# Single replacements in an antibody Fv against YafO

The target is the mRNA interferase YafO: MTIEISINEDTRKDFIDDIFLRHPELEKSIIQDFYRYKVTGELPSYFGTDVAYTEPHAAIKAGLMHIHLKFPPDCFPENLPQSDRKCKMGDPEKDACLVYVQGELYENKYSILGILNPDAHAMARDKNIMSYLSRMAQKFRDEN

The starting Fv has heavy (HC) and light (LC) chains, each numbered sequentially: VH: QVQLQESGPGLVKPSQTLSLTCSFSGFSHTNSYYADGWIRQPSGKGLEWLAYILMSGYIVYNPSLKSRLTISKDTSKNQVSLKITSVTAADTAVYFCARETPIGLEYWGQGTLVTVSS VL: DIQMTQSTSSLSASVGDRVTITCRASQRIDYSVAWYQQKPGKAVKLLIYYVKQLLSGVPSRFSGSGSGTDYTLTISSLQQEDFATYFCQQDKGYVETFGQGTKLEIK

Predicted structure:
Amino acid sequence: MTIEISINEDTRKDFIDDIFLRHPELEKSIIQDFYRYKVTGELPSYFGTDVAYTEPHAAIKAGLMHIHLKFPPDCFPENLPQSDRKCKMGDPEKDACLVYVQGELYENKYSILGILNPDAHAMARDKNIMSYLSRMAQKFRDEN
Amino acid sequence: QVQLQESGPGLVKPSQTLSLTCSFSGFSHTNSYYADGWIRQPSGKGLEWLAYILMSGYIVYNPSLKSRLTISKDTSKNQVSLKITSVTAADTAVYFCARETPIGLEYWGQGTLVTVSS
Amino acid sequence: DIQMTQSTSSLSASVGDRVTITCRASQRIDYSVAWYQQKPGKAVKLLIYYVKQLLSGVPSRFSGSGSGTDYTLTISSLQQEDFATYFCQQDKGYVETFGQGTKLEIK
Repeated sequence: MTIEISINEDTRKDFIDDIFLRHPELEKSIIQDFYRYKVTGELPSYFGTDVAYTEPHAAIKAGLMHIHLKFPPDCFPENLPQSDRKCKMGDPEKDACLVYVQGELYENKYSILGILNPDAHAMARDKNIMSYLSRMAQKFRDEN
Repeated sequence: QVQLQESGPGLVKPSQTLSLTCSFSGFSHTNSYYADGWIRQPSGKGLEWLAYILMSGYIVYNPSLKSRLTISKDTSKNQVSLKITSVTAADTAVYFCARETPIGLEYWGQGTLVTVSS
Repeated sequence: DIQMTQSTSSLSASVGDRVTITCRASQRIDYSVAWYQQKPGKAVKLLIYYVKQLLSGVPSRFSGSGSGTDYTLTISSLQQEDFATYFCQQDKGYVETFGQGTKLEIK
């Protein structure tokens, strides 16, 4: 089974490009590792829990998802189940996640909308950020 | 209809700079991720990765050759170029360009032979 | 750097044989292993990615397996067109390395 992964052109300037400047090694690895993870189920050591946002309502409606992240060489303990691999809210610099959406009509298509850091939990509570990301996720799903 | 075509000098004298260009055609525009790079193969030997350049322009070189390599990209011409300085007979090889997708080096050129001869 | 070692440089076999080509990584790798086929006068072809995923259009007689440091390519019933050189390769983020290659020859 093949999948298609795109970096969202609407969101990349505000939520992706700066992360890749700070962590240039992630640009290649995160796309390859996300691809492998969705195709094979094999969990990269720096990928954590993969869950839907439960708020705001627009994020739920748009099917907005996120994966908790460490930035290599940092990683989650190998024996920790994925559901327990969570970033701590008390350390903003280590609080990161990958935000993405799956296509509605084309379930093999994914759009990467952002890498949130620092303080990904605070960013997820920011109504302006989440409204924007949810709108762009909905746009992707309307077209895919 | 996808094509990668290497262009190179064929023959280079020792101590000179070897320059290669790869032209890409037939690719559809998407936001799908790719990286473009160079691999070489000395006669009767294996494949040696040299460098790649990411969509962002970020560059990775083979550490053993890094001081002599320069990769660059001209997006307006759909071209990627490689230079190797101070060449010796050890740089005689077939040089391939390739495009890497999330699954690997999916697209390869046919290769161009470069001979370093004194 | 992660080194990939193919200890067998050349292998003789006959049409119909089952052939296994091995590759060992110098340290554990996390499934970013691919296999490539090279024939004289032809472009290099990707066969298998992520250890065992077959690229579309590659015959089902090809398969890949392995984990940790040890990886294999298997051809279940060798055909005339399968005589070629096979390379394993790892691509864990920054630096890509190939094995030395295994040349599969007609016996």

All structures are computed, and each replacement's effect is inferred from the predicted interface rather than measured.

## LC Y31F

LC Y31, in CDR-L1, rests against target E42. Predicted binding of the Y31F mutant is on a par with the starting design, which remains the current lead. Phenylalanine touches target R36 and E42, suggesting that the hydroxyl is dispensable.

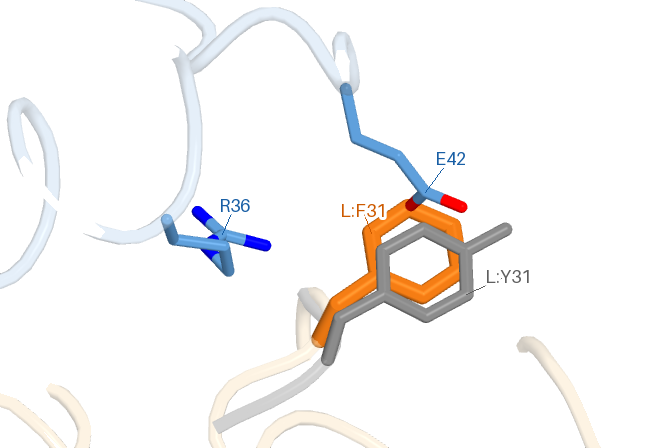
LC Y31F beside target R36 and E42, with the old side chain gray, the new one orange and target residues blue. In every panel, a dashed line is a polar contact in that particular model; the discussion ignores those that don't recur across predictions.

## HC S56E

HC S56, in CDR-H2, hydrogen-bonds to target E27 through both backbone and side chain. Predicted affinity after S56E is sharply reduced. The mutant cannot be placed reliably on the target, but trading a small hydrogen-bond donor for a carboxylate beside E27 probably causes repulsion.

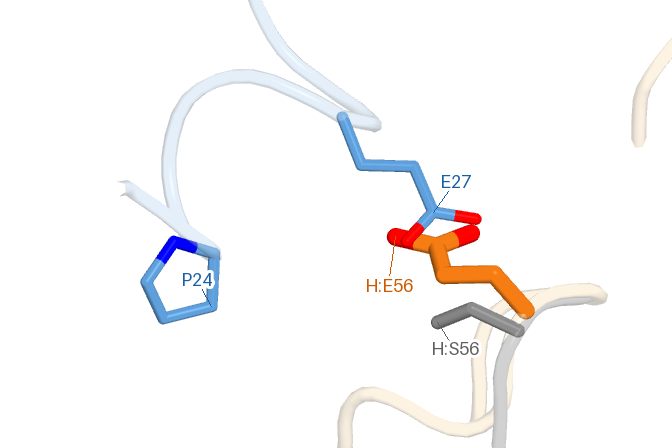
HC S56E, laid onto the earlier pose, with target P24 and E27.

## LC D91N

LC D91, in CDR-L3, forms a salt bridge with target K28 and a hydrogen bond with target Q32. D91N is a predicted upgrade to binding and is carried forward. The asparagine only grazes Q32, and HC E100 loses its hydrogen bond to that residue, so the contacts do not explain the gain.

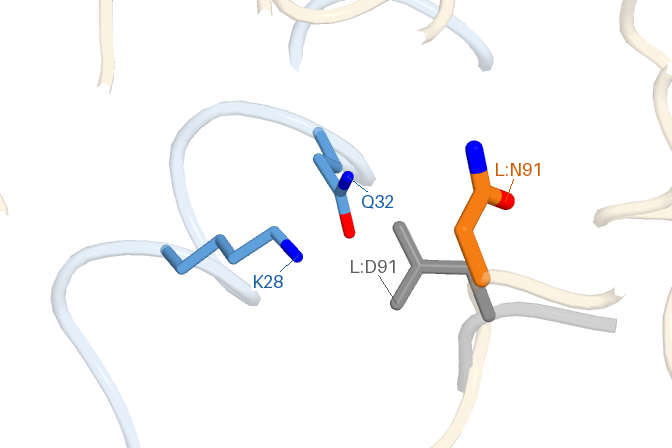
LC D91N with target K28 and Q32.

## LC V95P

LC V95, in CDR-L3, has no consistent contact with the target. The V95P mutant is predicted to bind more tightly than the current lead and replaces it. Proline also makes no steady contact, but the heavy chain's interactions shift: HC N31 and HC S32 gain hydrogen bonds to the backbone of target I7 and I5, respectively, while HC Y33 loses those to target I5 and E27. Proline may act indirectly by stiffening its loop.

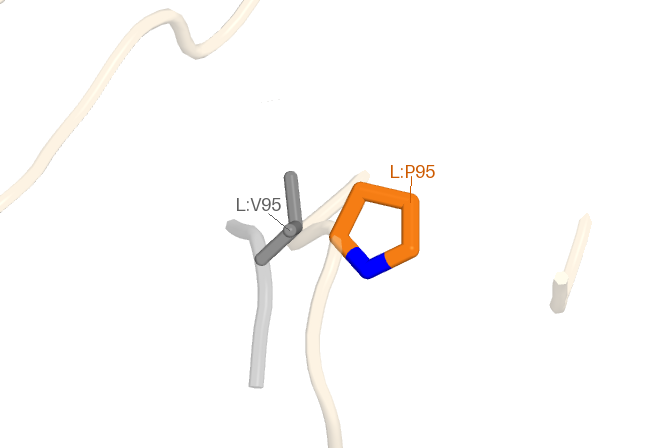
LC V95P, with no target residue near enough to draw.

## HC S32Y

HC S32, in CDR-H1, now hydrogen-bonds to the backbone of target I5. For the S32Y mutant, computed binding shows a loss relative to the current lead. Tyrosine lies against target E4 and I5 without that bond, and HC N31 loses its backbone pairing with target I7. The ring may hold the loop away from this strand.

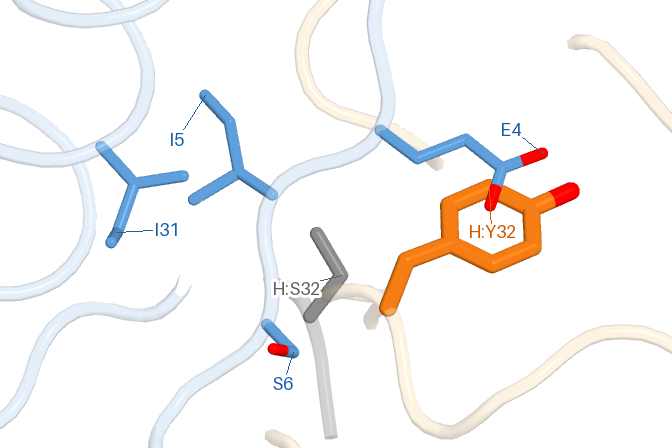
HC S32Y with target E4, I5, S6 and I31.

## HC I103Y

HC I103, in CDR-H3, sits against the helical target residue Y35. Modelled affinity after I103Y falls steeply. Tyrosine keeps that contact, reaches target T2 and hydrogen-bonds to the backbone of target I3, but LC Y50 loses its packing with target R36, as does LC Y94 with target K28. The added bulk plausibly displaces the light chain.

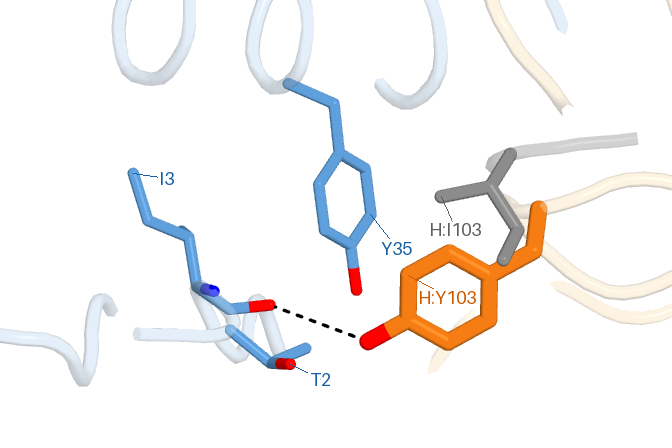
HC I103Y with target T2, I3 and Y35.

## LC Y49V

LC Y49, a framework residue, just brushes target Y35. Y49V amounts to a downgrade in predicted binding. Valine makes no steady target contact, LC Y50 loses its packing against target Q32, and nearby hydrogen bonds rearrange. The original ring may brace its neighbour.

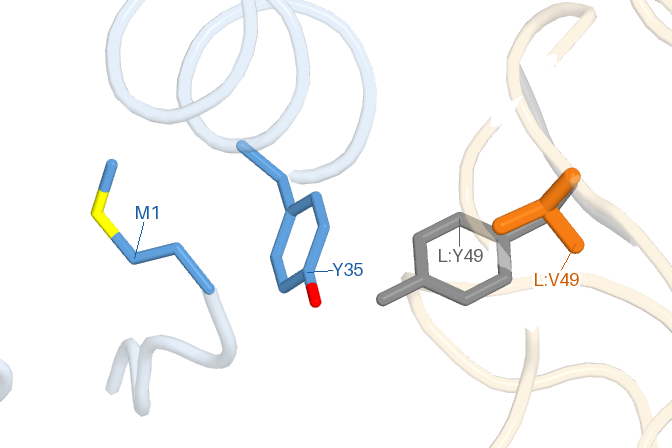
LC Y49V with target M1 and Y35.

## LC Y31Q

In the current lead, LC Y31 touches target R36 and E42. The Y31Q mutant is expected to bind about as tightly, and is not adopted. Glutamine retains only the E42 contact, while LC D30 exchanges a backbone hydrogen bond to R36 for packing. The aromatic ring appears unnecessary here.

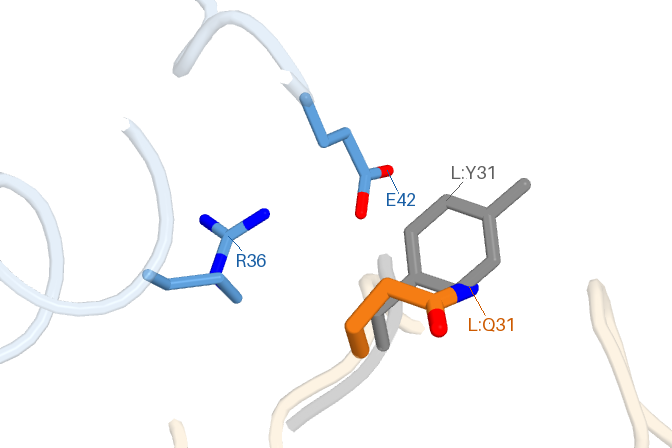
LC Y31Q with target R36 and E42.

## HC M55E

HC M55, in CDR-H2, makes glancing contact with target R12 and E27. Predicted binding of the M55E mutant shows a large loss against the current lead. No reliable arrangement of the complex emerges, though repulsion from E27 may outweigh any attraction to R12.

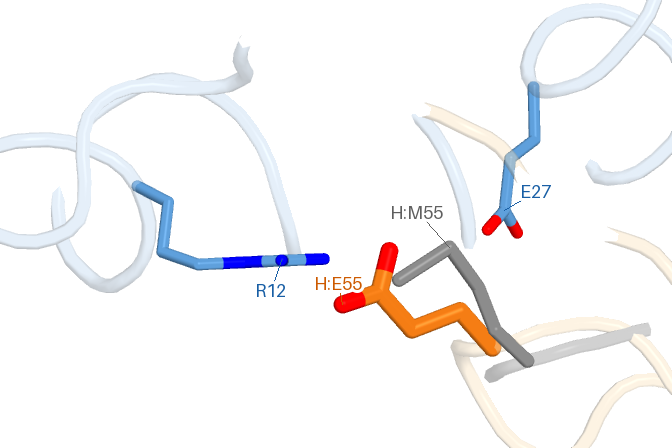
HC M55E with target R12 and E27.

## HC N31S

HC N31, in CDR-H1, pairs backbone to backbone with target I7 and hydrogen-bonds to target E9. Computed affinity after N31S is essentially unchanged, and asparagine stays. Serine keeps only a faint contact with E9, suggesting that these bonds contribute little overall.

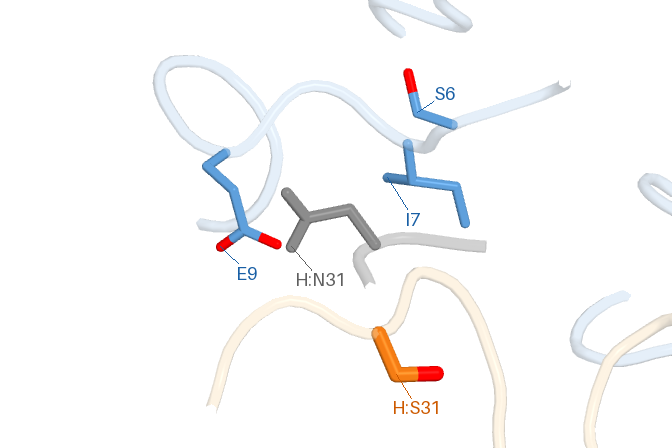
HC N31S with target S6, I7 and E9.

## HC Y33D

HC Y33, in CDR-H1, lies across E27, K28 and I31 of the target helix. Y33D is a severe downgrade to predicted binding. The mutant's placement is too uncertain to assign contacts. Aspartate probably sacrifices broad packing while bringing negative charge near E27.

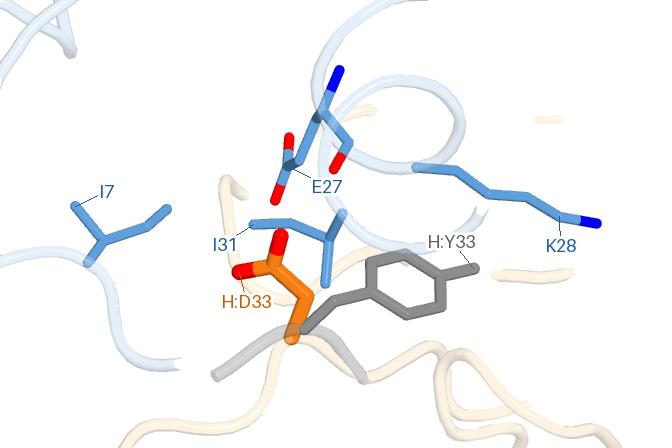
HC Y33D, laid onto the earlier pose, with target I7, E27, K28 and I31.

## HC A35I

HC A35, in CDR-H1, makes no lasting target contact. The A35I mutant is modelled to bind more tightly and becomes the current lead. Isoleucine reaches target K28, likely filling space along the lysine's aliphatic stem. HC Y33 leaves K28, touches target I7 and regains its hydrogen bonds to target I5 and E27, while HC N31 loses its backbone bond to I7.

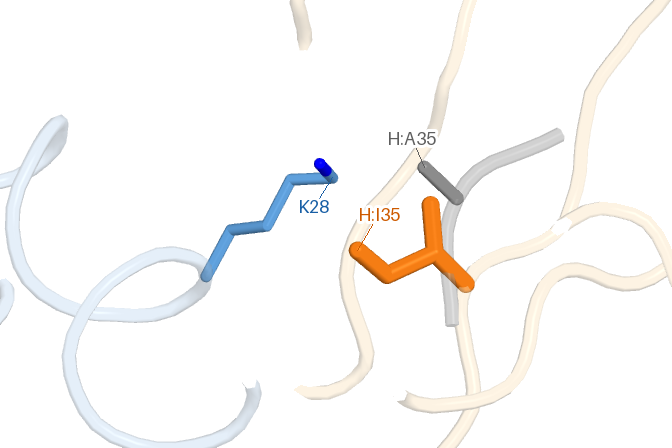
HC A35I with target K28.

## LC Y50K

LC Y50, in CDR-L2, hydrogen-bonds to the backbone of target Q32 and covers target Q32, Y35 and R36. For the Y50K mutant, computed binding falls far below that of the current lead. Lysine retains only the R36 contact, placing two positive charges together. Repulsion probably compounds the lost packing.

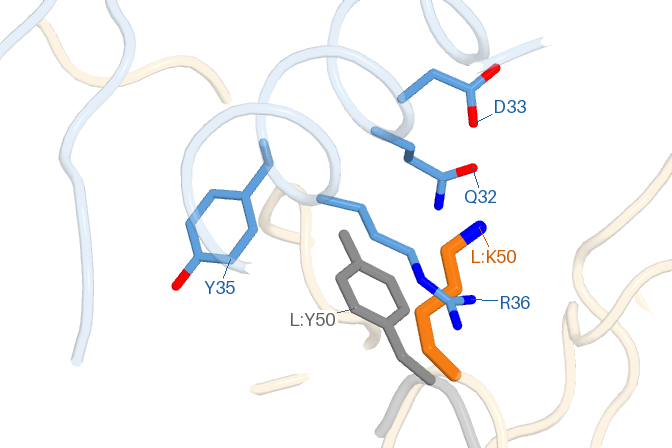
LC Y50K with target Q32, D33, Y35 and R36.

## HC I103F

HC I103 still rests against target Y35. Predicted affinity after I103F is greatly reduced. Phenylalanine contacts target T2 and Y35, but HC Y33 loses its backbone bond to target I5. Since tyrosine fares similarly, the large ring is a likelier cause than the hydroxyl.

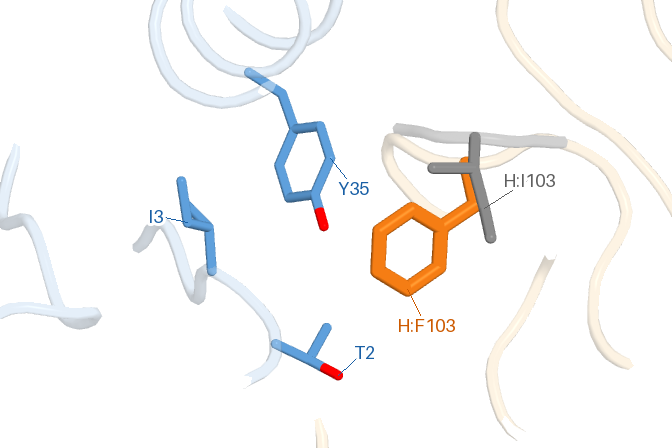
HC I103F with target T2, I3 and Y35.

## HC H29N

HC H29, in CDR-H1, does not steadily engage the target. H29N is neutral for predicted binding and is not retained. Asparagine adds a hydrogen bond to target E4, which may merely repay the cost of displacing water.

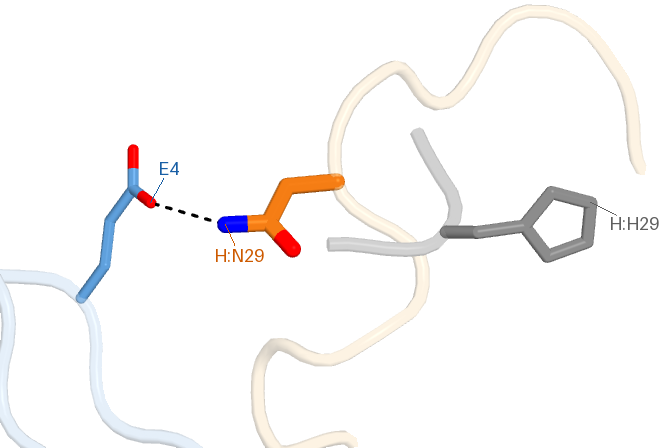
HC H29N with target E4, the old binder laid onto the new pose.

## LC Y50D

Aspartate replaces LC Y50, whose ring spans target Q32, Y35 and R36. The mutant is predicted to bind about as tightly as the current lead, which stands. Aspartate forms a salt bridge with R36, and LC Y31 moves its hydrogen bond from target D33 to E42, while HC E100 loses its salt bridge with target K28. Charge pairing apparently offsets the lost packing, which lysine cannot do.

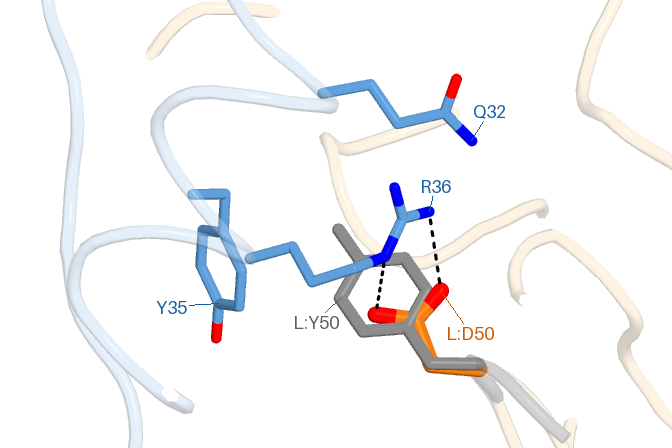
LC Y50D with target Q32, Y35 and R36.

## LC Y31Q in the HC A35I background

LC Y31 now hydrogen-bonds to target D33 and lies against target D33 and R36. Predicted binding of the Y31Q mutant again matches the current lead, so tyrosine stays. Glutamine only skims target R36 and E42, but LC S32 gains a hydrogen bond to R36 that may compensate.

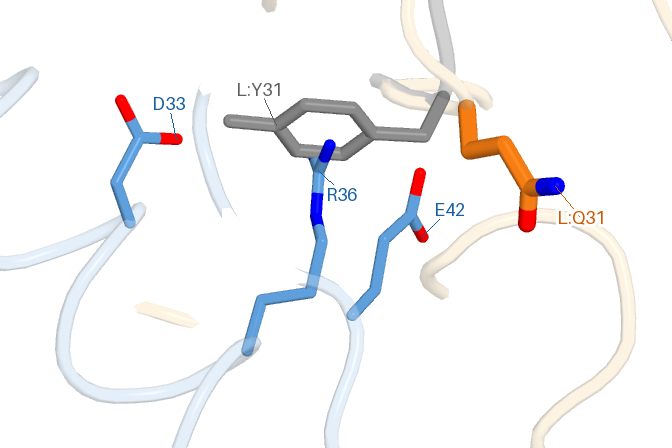
LC Y31Q with target D33, R36 and E42.

## LC D91N, LC V95P and HC A35I together

The best design carries these three replacements, has a confidently modelled interface and is predicted to bind far better than the start.

Its sequence is: VH: QVQLQESGPGLVKPSQTLSLTCSFSGFSHTNSYYIDGWIRQPSGKGLEWLAYILMSGYIVYNPSLKSRLTISKDTSKNQVSLKITSVTAADTAVYFCARETPIGLEYWGQGTLVTVSS VL: DIQMTQSTSSLSASVGDRVTITCRASQRIDYSVAWYQQKPGKAVKLLIYYVKQLLSGVPSRFSGSGSGTDYTLTISSLQQEDFATYFCQQNKGYPETFGQGTKLEIK

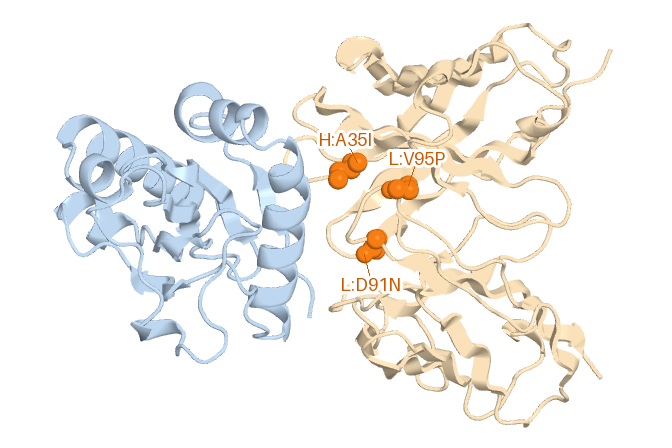
The final complex, with the target pale blue, the binder pale orange and side chains that differ from the start as orange spheres.

The predictions favor a binder that covers the YafO helix from E27 to R36. Target E27 takes hydrogen bonds from the small HC S56 and the aromatic HC Y33, whose backbone also pairs with the target strand at I5. Target K28 is served by packing from HC I35 and LC Y94 and by two acids, HC E100 and LC E96. A neutral amide is preferred to a third acid at LC 91, and proline to valine at LC 95.

Around target Y35, the predictions favor aliphatic isoleucine at HC 103 and a supporting tyrosine at LC 49. Beside target R36, either tyrosine or aspartate suits LC 50. LC 31, HC 29 and HC 31 tolerate the replacements tried. The changes to avoid are acids near target E27 (HC 33, 55 and 56), positive charge at LC 50, and bulky rings at HC 32 or HC 103, even when they add contacts.